Designing a nanobody against an S4 domain protein

The target is an RNA-binding S4 domain-containing protein from Enterobacterales. Its site combines a surface of strands (H37, D52, M54, T56, T65), the loop N39 to Q41, and T88 and E90 at the start of a helix. All structures and binding effects described here are predicted by computation, and none is measured in a laboratory.

Target sequence: MKEKPTETVRLDKWLWAARFYKTRALAREMIEGGKVHYNGQRSKPGKIVELDAMLTLRQGNDERTVRIIGITEQRRPASEAVNLYEETAESIEKREKNGPGAQNERPDHAAP

Starting nanobody: EVQLVESGGGLVQAGGSLRLSCVASGILSKHAFLAWYRQPPGNERDWVATIYVDWIKYADSVKGRFTVSRDNAKNTLYLQMNSLEPEDTATYYCWDVLNDIWGQGTLVTVSS

Residues are numbered sequentially along each chain, with no antibody numbering scheme. Every mutation is in the binder, and each step is compared with the parent sequence, the best design up to that point.

Step 1. H31->N/V97->T/L98->T/N99->W mutates CDR1 and CDR3. In the parent sequence, H31 rests on target E90, V97 on target H37 and G40, and L98 on target T56, while N99 has no steady partner. Computed binding goes down. The variant cannot be placed reliably on the target, so its contacts are unknown. Putting polar threonines in place of two nonpolar contact residues may contribute.

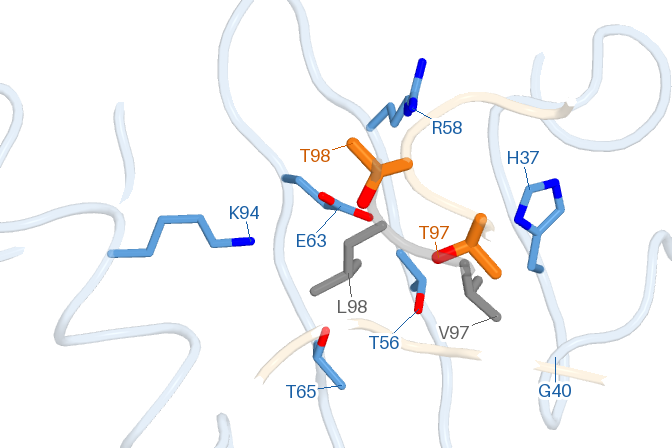
V97->T and L98->T near target H37, G40 and T56, with old side chains in gray, new ones in orange and target residues in blue. Throughout, dashed lines are the polar contacts of just the one model drawn; the discussion ignores those that don't recur across predictions.

Step 2. S29->R/F33->N/K57->R/L98->A spans all three CDRs. F33 covers target G40, M54, T56 and T65, and L98 meets target T56. S29 only grazes target E90, as K57 does target N39 and E50. The variant underperforms badly in silico and has no dependable binding mode. Shrinking F33 and L98 plausibly removes useful nonpolar surface, though the new arginines could also matter.

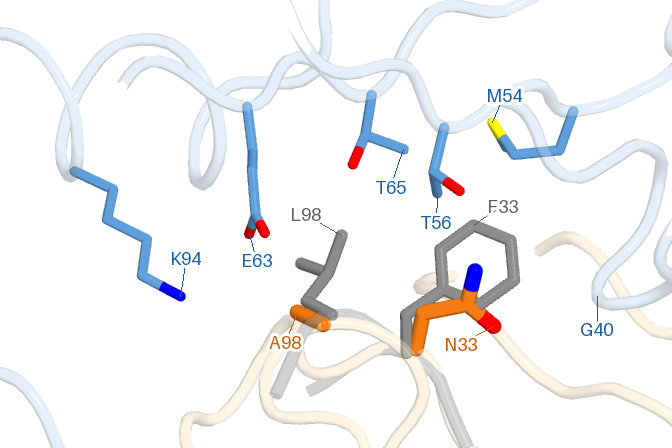
F33->N and L98->A, laid onto the parent's pose, with target G40, M54, T56 and T65.

Step 3. Y52->W/L98->F enlarges two side chains. Y52, in CDR2, hydrogen-bonds to target T88 and lies against both it and E90, while L98 sits on target T56. Computed binding falls steeply, and the position of the binder becomes uncertain. Tryptophan lacks the tyrosine hydroxyl, and either larger side chain may fit poorly among its present neighbors.

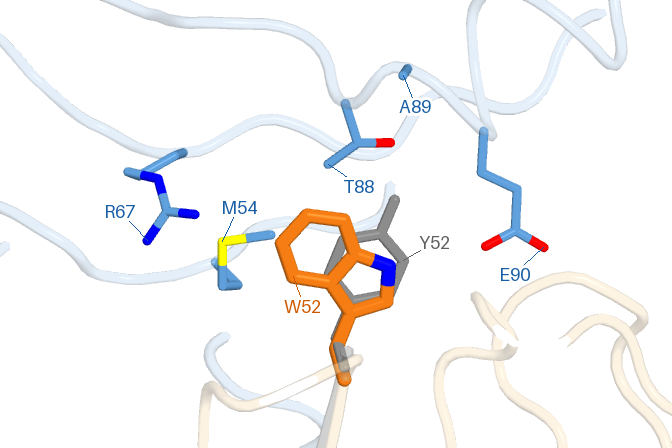
Y52->W beside target M54, R67, T88 and E90.

Step 4. Y52->G/L98->F removes the side chain that bonds to target T88 and again puts a ring in place of the leucine on target T56. The result is a large drop in computed binding, with no trustworthy complex. Glycine gives up both the ring and the hydroxyl, a likely cost. However, this step and the previous one share L98->F, so neither isolates position 52.

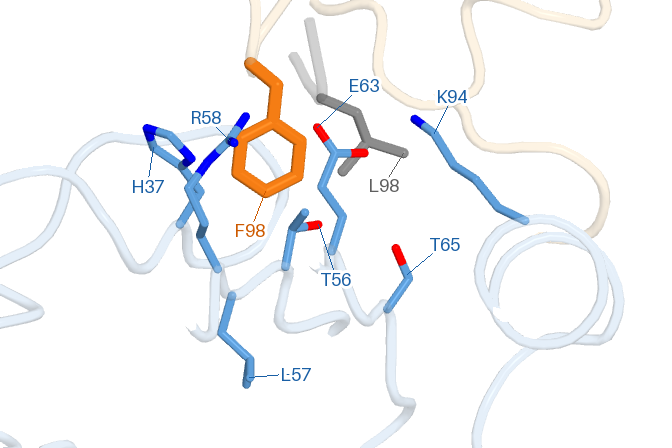
L98->F among target H37, T56, E63 and K94.

Step 5. S29->D/Y52->F/V97->I/L98->Q changes the residue brushing target E90, the tyrosine bonded to target T88, and the CDR3 pair over target H37, G40 and T56. In silico, this variant trails the parent sequence by a wide margin, and its placement is unresolved. Possible causes include the missing hydroxyl and a polar glutamine where leucine lay.

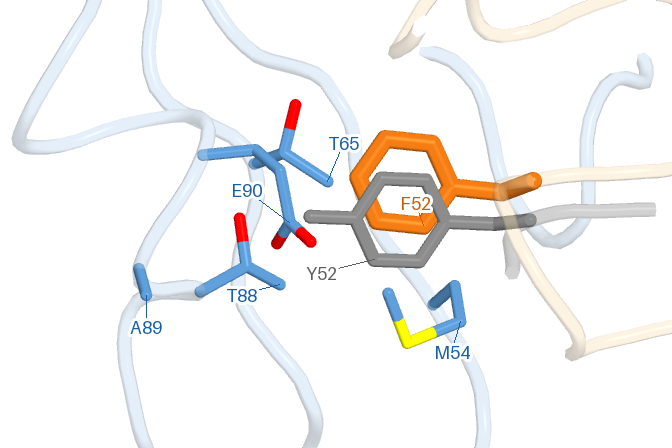
Y52->F with target M54, T88 and E90.

Step 6. L98->I alone swaps the CDR3 leucine on target T56 for its isomer. Computed binding goes down, and no clear binding geometry emerges. The two residues match in size and are both hydrophobic, so shape is the likely issue: isoleucine branches closer to the backbone, which can alter both its fit and the path of the loop.

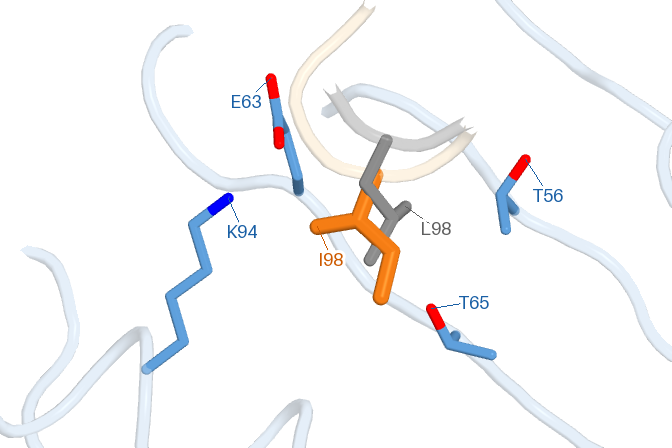
L98->I near target T56, E63, T65 and K94.

Step 7. L28->S/F33->K/V97->I/L98->Q again pairs CDR1 with CDR3. L28 makes no lasting contact, F33 spans target G40, M54, T56 and T65, and V97 and L98 cover target H37, G40 and T56. The variant greatly underperforms in silico, without a credible pose. Lysine would bring a charge onto an uncharged patch, which may be costly, but its effect cannot be separated from the others.

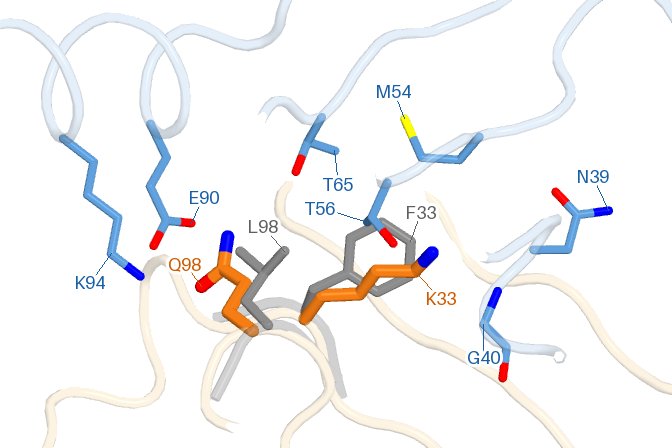
F33->K and L98->Q, laid onto the parent's pose, with target G40, M54, T56 and T65.

Step 8. S29->D/T50->Y/Y52->F/L98->E includes CDR2 residue T50, which nestles against target N39 and hydrogen-bonds to its backbone. S29 skims target E90, Y52 bonds to target T88, and L98 touches target T56. Computed binding drops sharply, leaving the arrangement of the complex in doubt. The mutations put two hydrogen bonds at risk and add two acids to a binder facing an acidic E90, so several causes are possible.

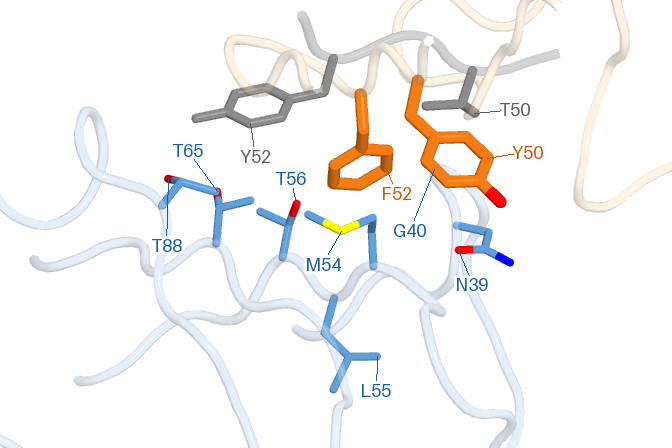
Y52->F and T50->Y with target N39, G40, M54 and T88.

Step 9. Y52->F alone keeps the ring lying against target T88 and E90 but deletes its hydroxyl. This variant underperforms in silico and cannot be positioned with confidence. The hydrogen bond to T88 therefore appears useful in this parent sequence. The loss is smaller than in steps 5 and 8, suggesting that the accompanying mutations there added to it.

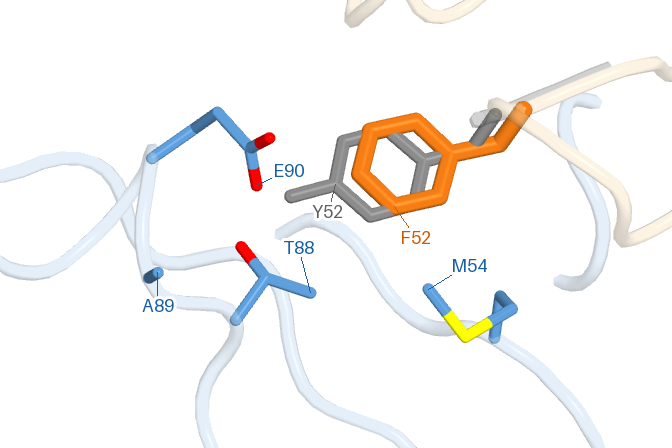
Y52->F next to target T88, A89 and E90.

Step 10. T50->V replaces the threonine bonded to the backbone of target N39 with a residue of nearly the same shape. Computed binding goes far down, and the prediction offers no reliable complex. Valine has a methyl where threonine has a hydroxyl, so the likely cost is a backbone polar group left without its partner.

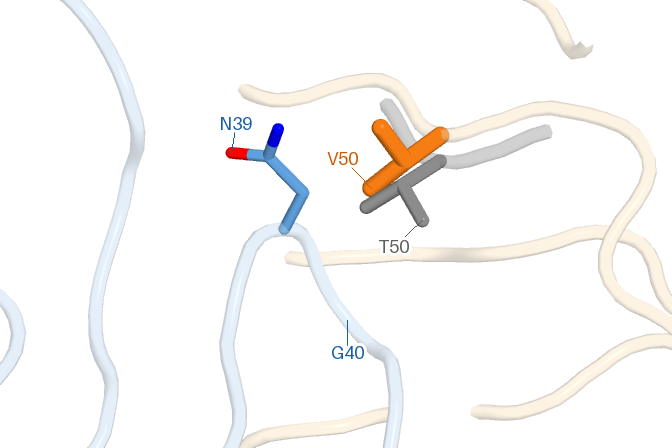
T50->V facing target N39 and G40.

Step 11. H31->N/N99->D changes the CDR1 histidine resting on target E90 and a CDR3 asparagine with no stable contact. The pair outperforms in silico and becomes the parent sequence. N31 still lies against E90 and now hydrogen-bonds to its backbone, while binder F33 gains contact with target N39. D99 has no steady partner either. The new bond is a plausible reason, although neither mutation is tested alone.

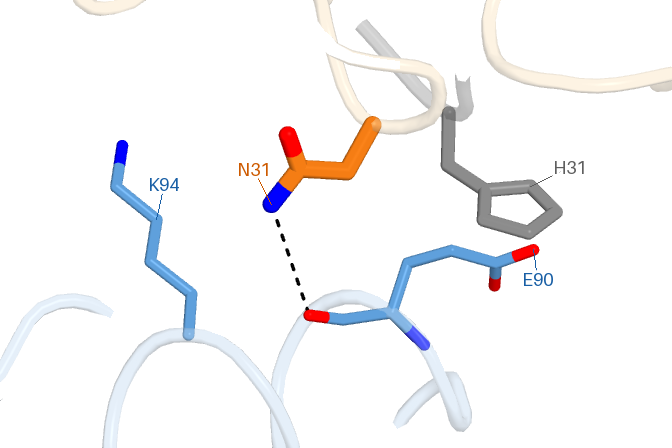
H31->N with target E90 and K94.

Step 12. N31->D turns the amide bonded to the backbone of target E90 into a carboxylate. Computed binding goes up, and D31 is carried forward. It keeps touching E90 but loses the hydrogen bond, so the contacts do not explain the gain. Aspartate often suits the start of a helix, where backbone NH groups are exposed, which might offset the nearby like charge.

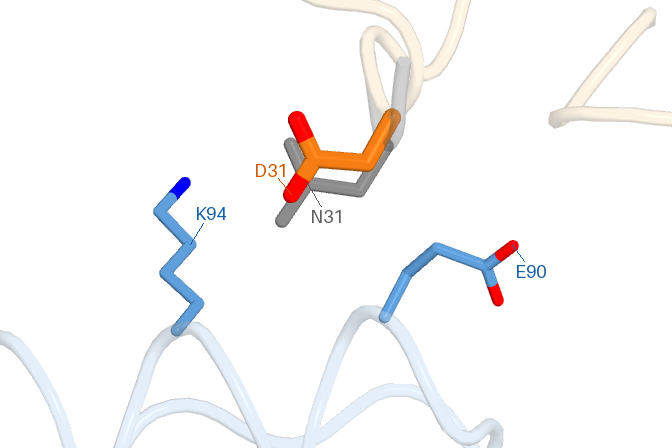
N31->D with target E90 and K94.

Step 13. F33->L trims the CDR1 ring that now reaches target N39, G40, M54, T56 and T65. Computed binding declines. L33 retains only T56; binder W55 also loses its hydrogen bond to the backbone of target D52, and binder V97 leaves target G40. In this setting, leucine seems too small to fill the space and hold the neighboring contacts in place.

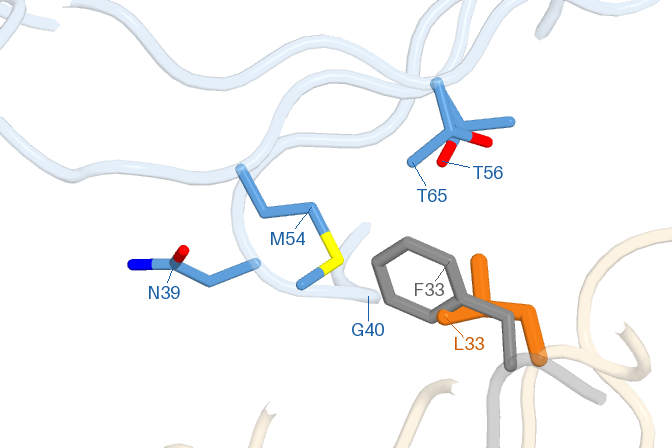
F33->L over target N39, G40, M54, T56 and T65.

Step 14. T50->Y, now on its own, puts a large ring where threonine bonds to the backbone of target N39. It underperforms heavily in silico, with no settled pose. Tyrosine has a hydroxyl but carries it much farther from the main chain. Together with the valine result, this suggests that position 50 needs both small size and a hydrogen-bonding group.

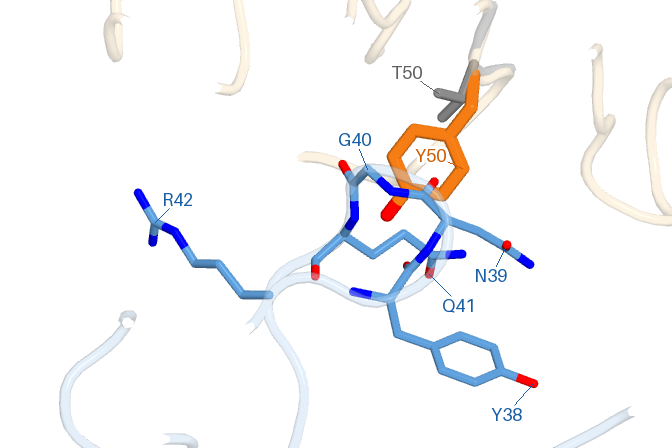
T50->Y, laid onto the parent's pose, beside target N39, G40 and Q41.

Step 15. Y52->W alone replaces a tyrosine that, in the current parent sequence, touches target M54, T65 and T88 and bonds to T88. A large fall in computed binding follows, and the binder's placement is unclear. The indole probably cannot reproduce that bond and may be crowded by the surrounding side chains.

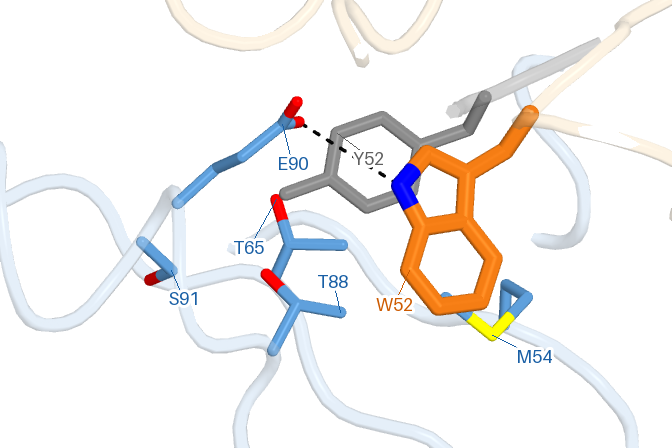
Y52->W among target M54, T65, T88 and E90.

Step 16. W55->V shrinks the CDR2 tryptophan that lies on target N39 and M54 and hydrogen-bonds to the backbone of target D52. Computed binding is much weaker, and no convincing complex forms. Valine offers neither the broad ring nor a side-chain hydrogen-bond donor, and both losses probably count.

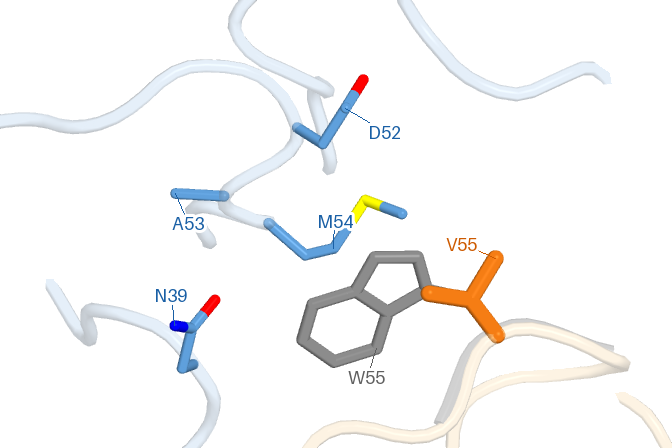
W55->V, laid onto the parent's pose, with target N39, D52, A53 and M54.

Step 17. F33->L/T50->S/Y52->W/V53->K alters CDR1 and CDR2 together. F33 covers target N39, G40, M54, T56 and T65, and T50 bonds to the backbone of target N39. Y52 meets target M54, T65 and T88, and V53 rests on target E90. The combination strongly outperforms in silico and is kept. S50 preserves the backbone bond, and W52 lies against target M54, R67 and T88. L33 touches the target only lightly, and K53 has no steady contact. Binder S29 settles on target E90, and binder D31 gains contact and a backbone hydrogen bond with target A89. In CDR3, V97 leaves target H37 and G40, and L98 leaves target T56. F33->L and Y52->W each lower computed binding alone, so their effects depend on context. Smaller residues at 33 and 50 may make room for the indole, but no single mutation can take the credit.

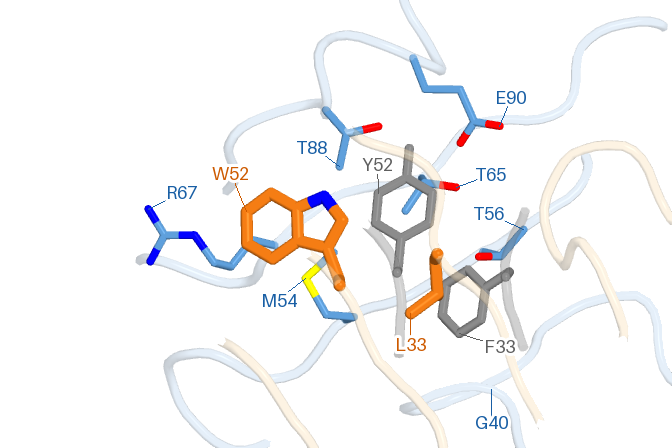
Y52->W and F33->L with target M54, T56, T65, R67 and T88.

The best design comes from step 17. It has a confidently predicted interface and far outperforms the start in silico, carrying H31->D/F33->L/T50->S/Y52->W/V53->K/N99->D.

Final nanobody: EVQLVESGGGLVQAGGSLRLSCVASGILSKDALLAWYRQPPGNERDWVASIWKDWIKYADSVKGRFTVSRDNAKNTLYLQMNSLEPEDTATYYCWDVLDDIWGQGTLVTVSS

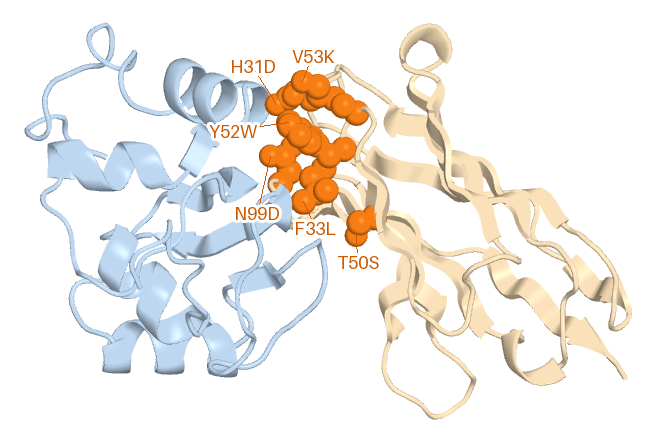
The final complex, with the target in pale blue, the binder in pale orange and side chains that differ from the start as orange spheres.

For this target, the predictions favor hydrogen bonds to exposed backbone, surrounded by well-fitted nonpolar side chains. Binder position 50 wants a small hydroxyl residue for target N39, and position 55 a tryptophan that covers target N39 and M54 and bonds to target D52. Aspartate is favored at binder position 31, where it finally bonds to the backbone of target A89 and E90. Framework Y37 bonds to target G40, W47 touches target Q41 and W95 touches target H37, though these binder residues are never varied.

Binder positions 33 and 52 are best chosen together: phenylalanine with tyrosine, or the higher-ranked leucine with tryptophan in the company of S50 and K53. In the final CDR3, V97 lies on target T56, and L98 sits among target E63, R64, E90, S91 and K94. Binder D99 forms a salt bridge with K94, although it and binder D96 both lie near the like charge of E90.

The predictions argue against valine or tyrosine at binder position 50, valine at 55, removing the hydroxyl from Y52, and changing 33 or 52 in isolation. They also favor keeping L98, since even isoleucine lowers computed binding.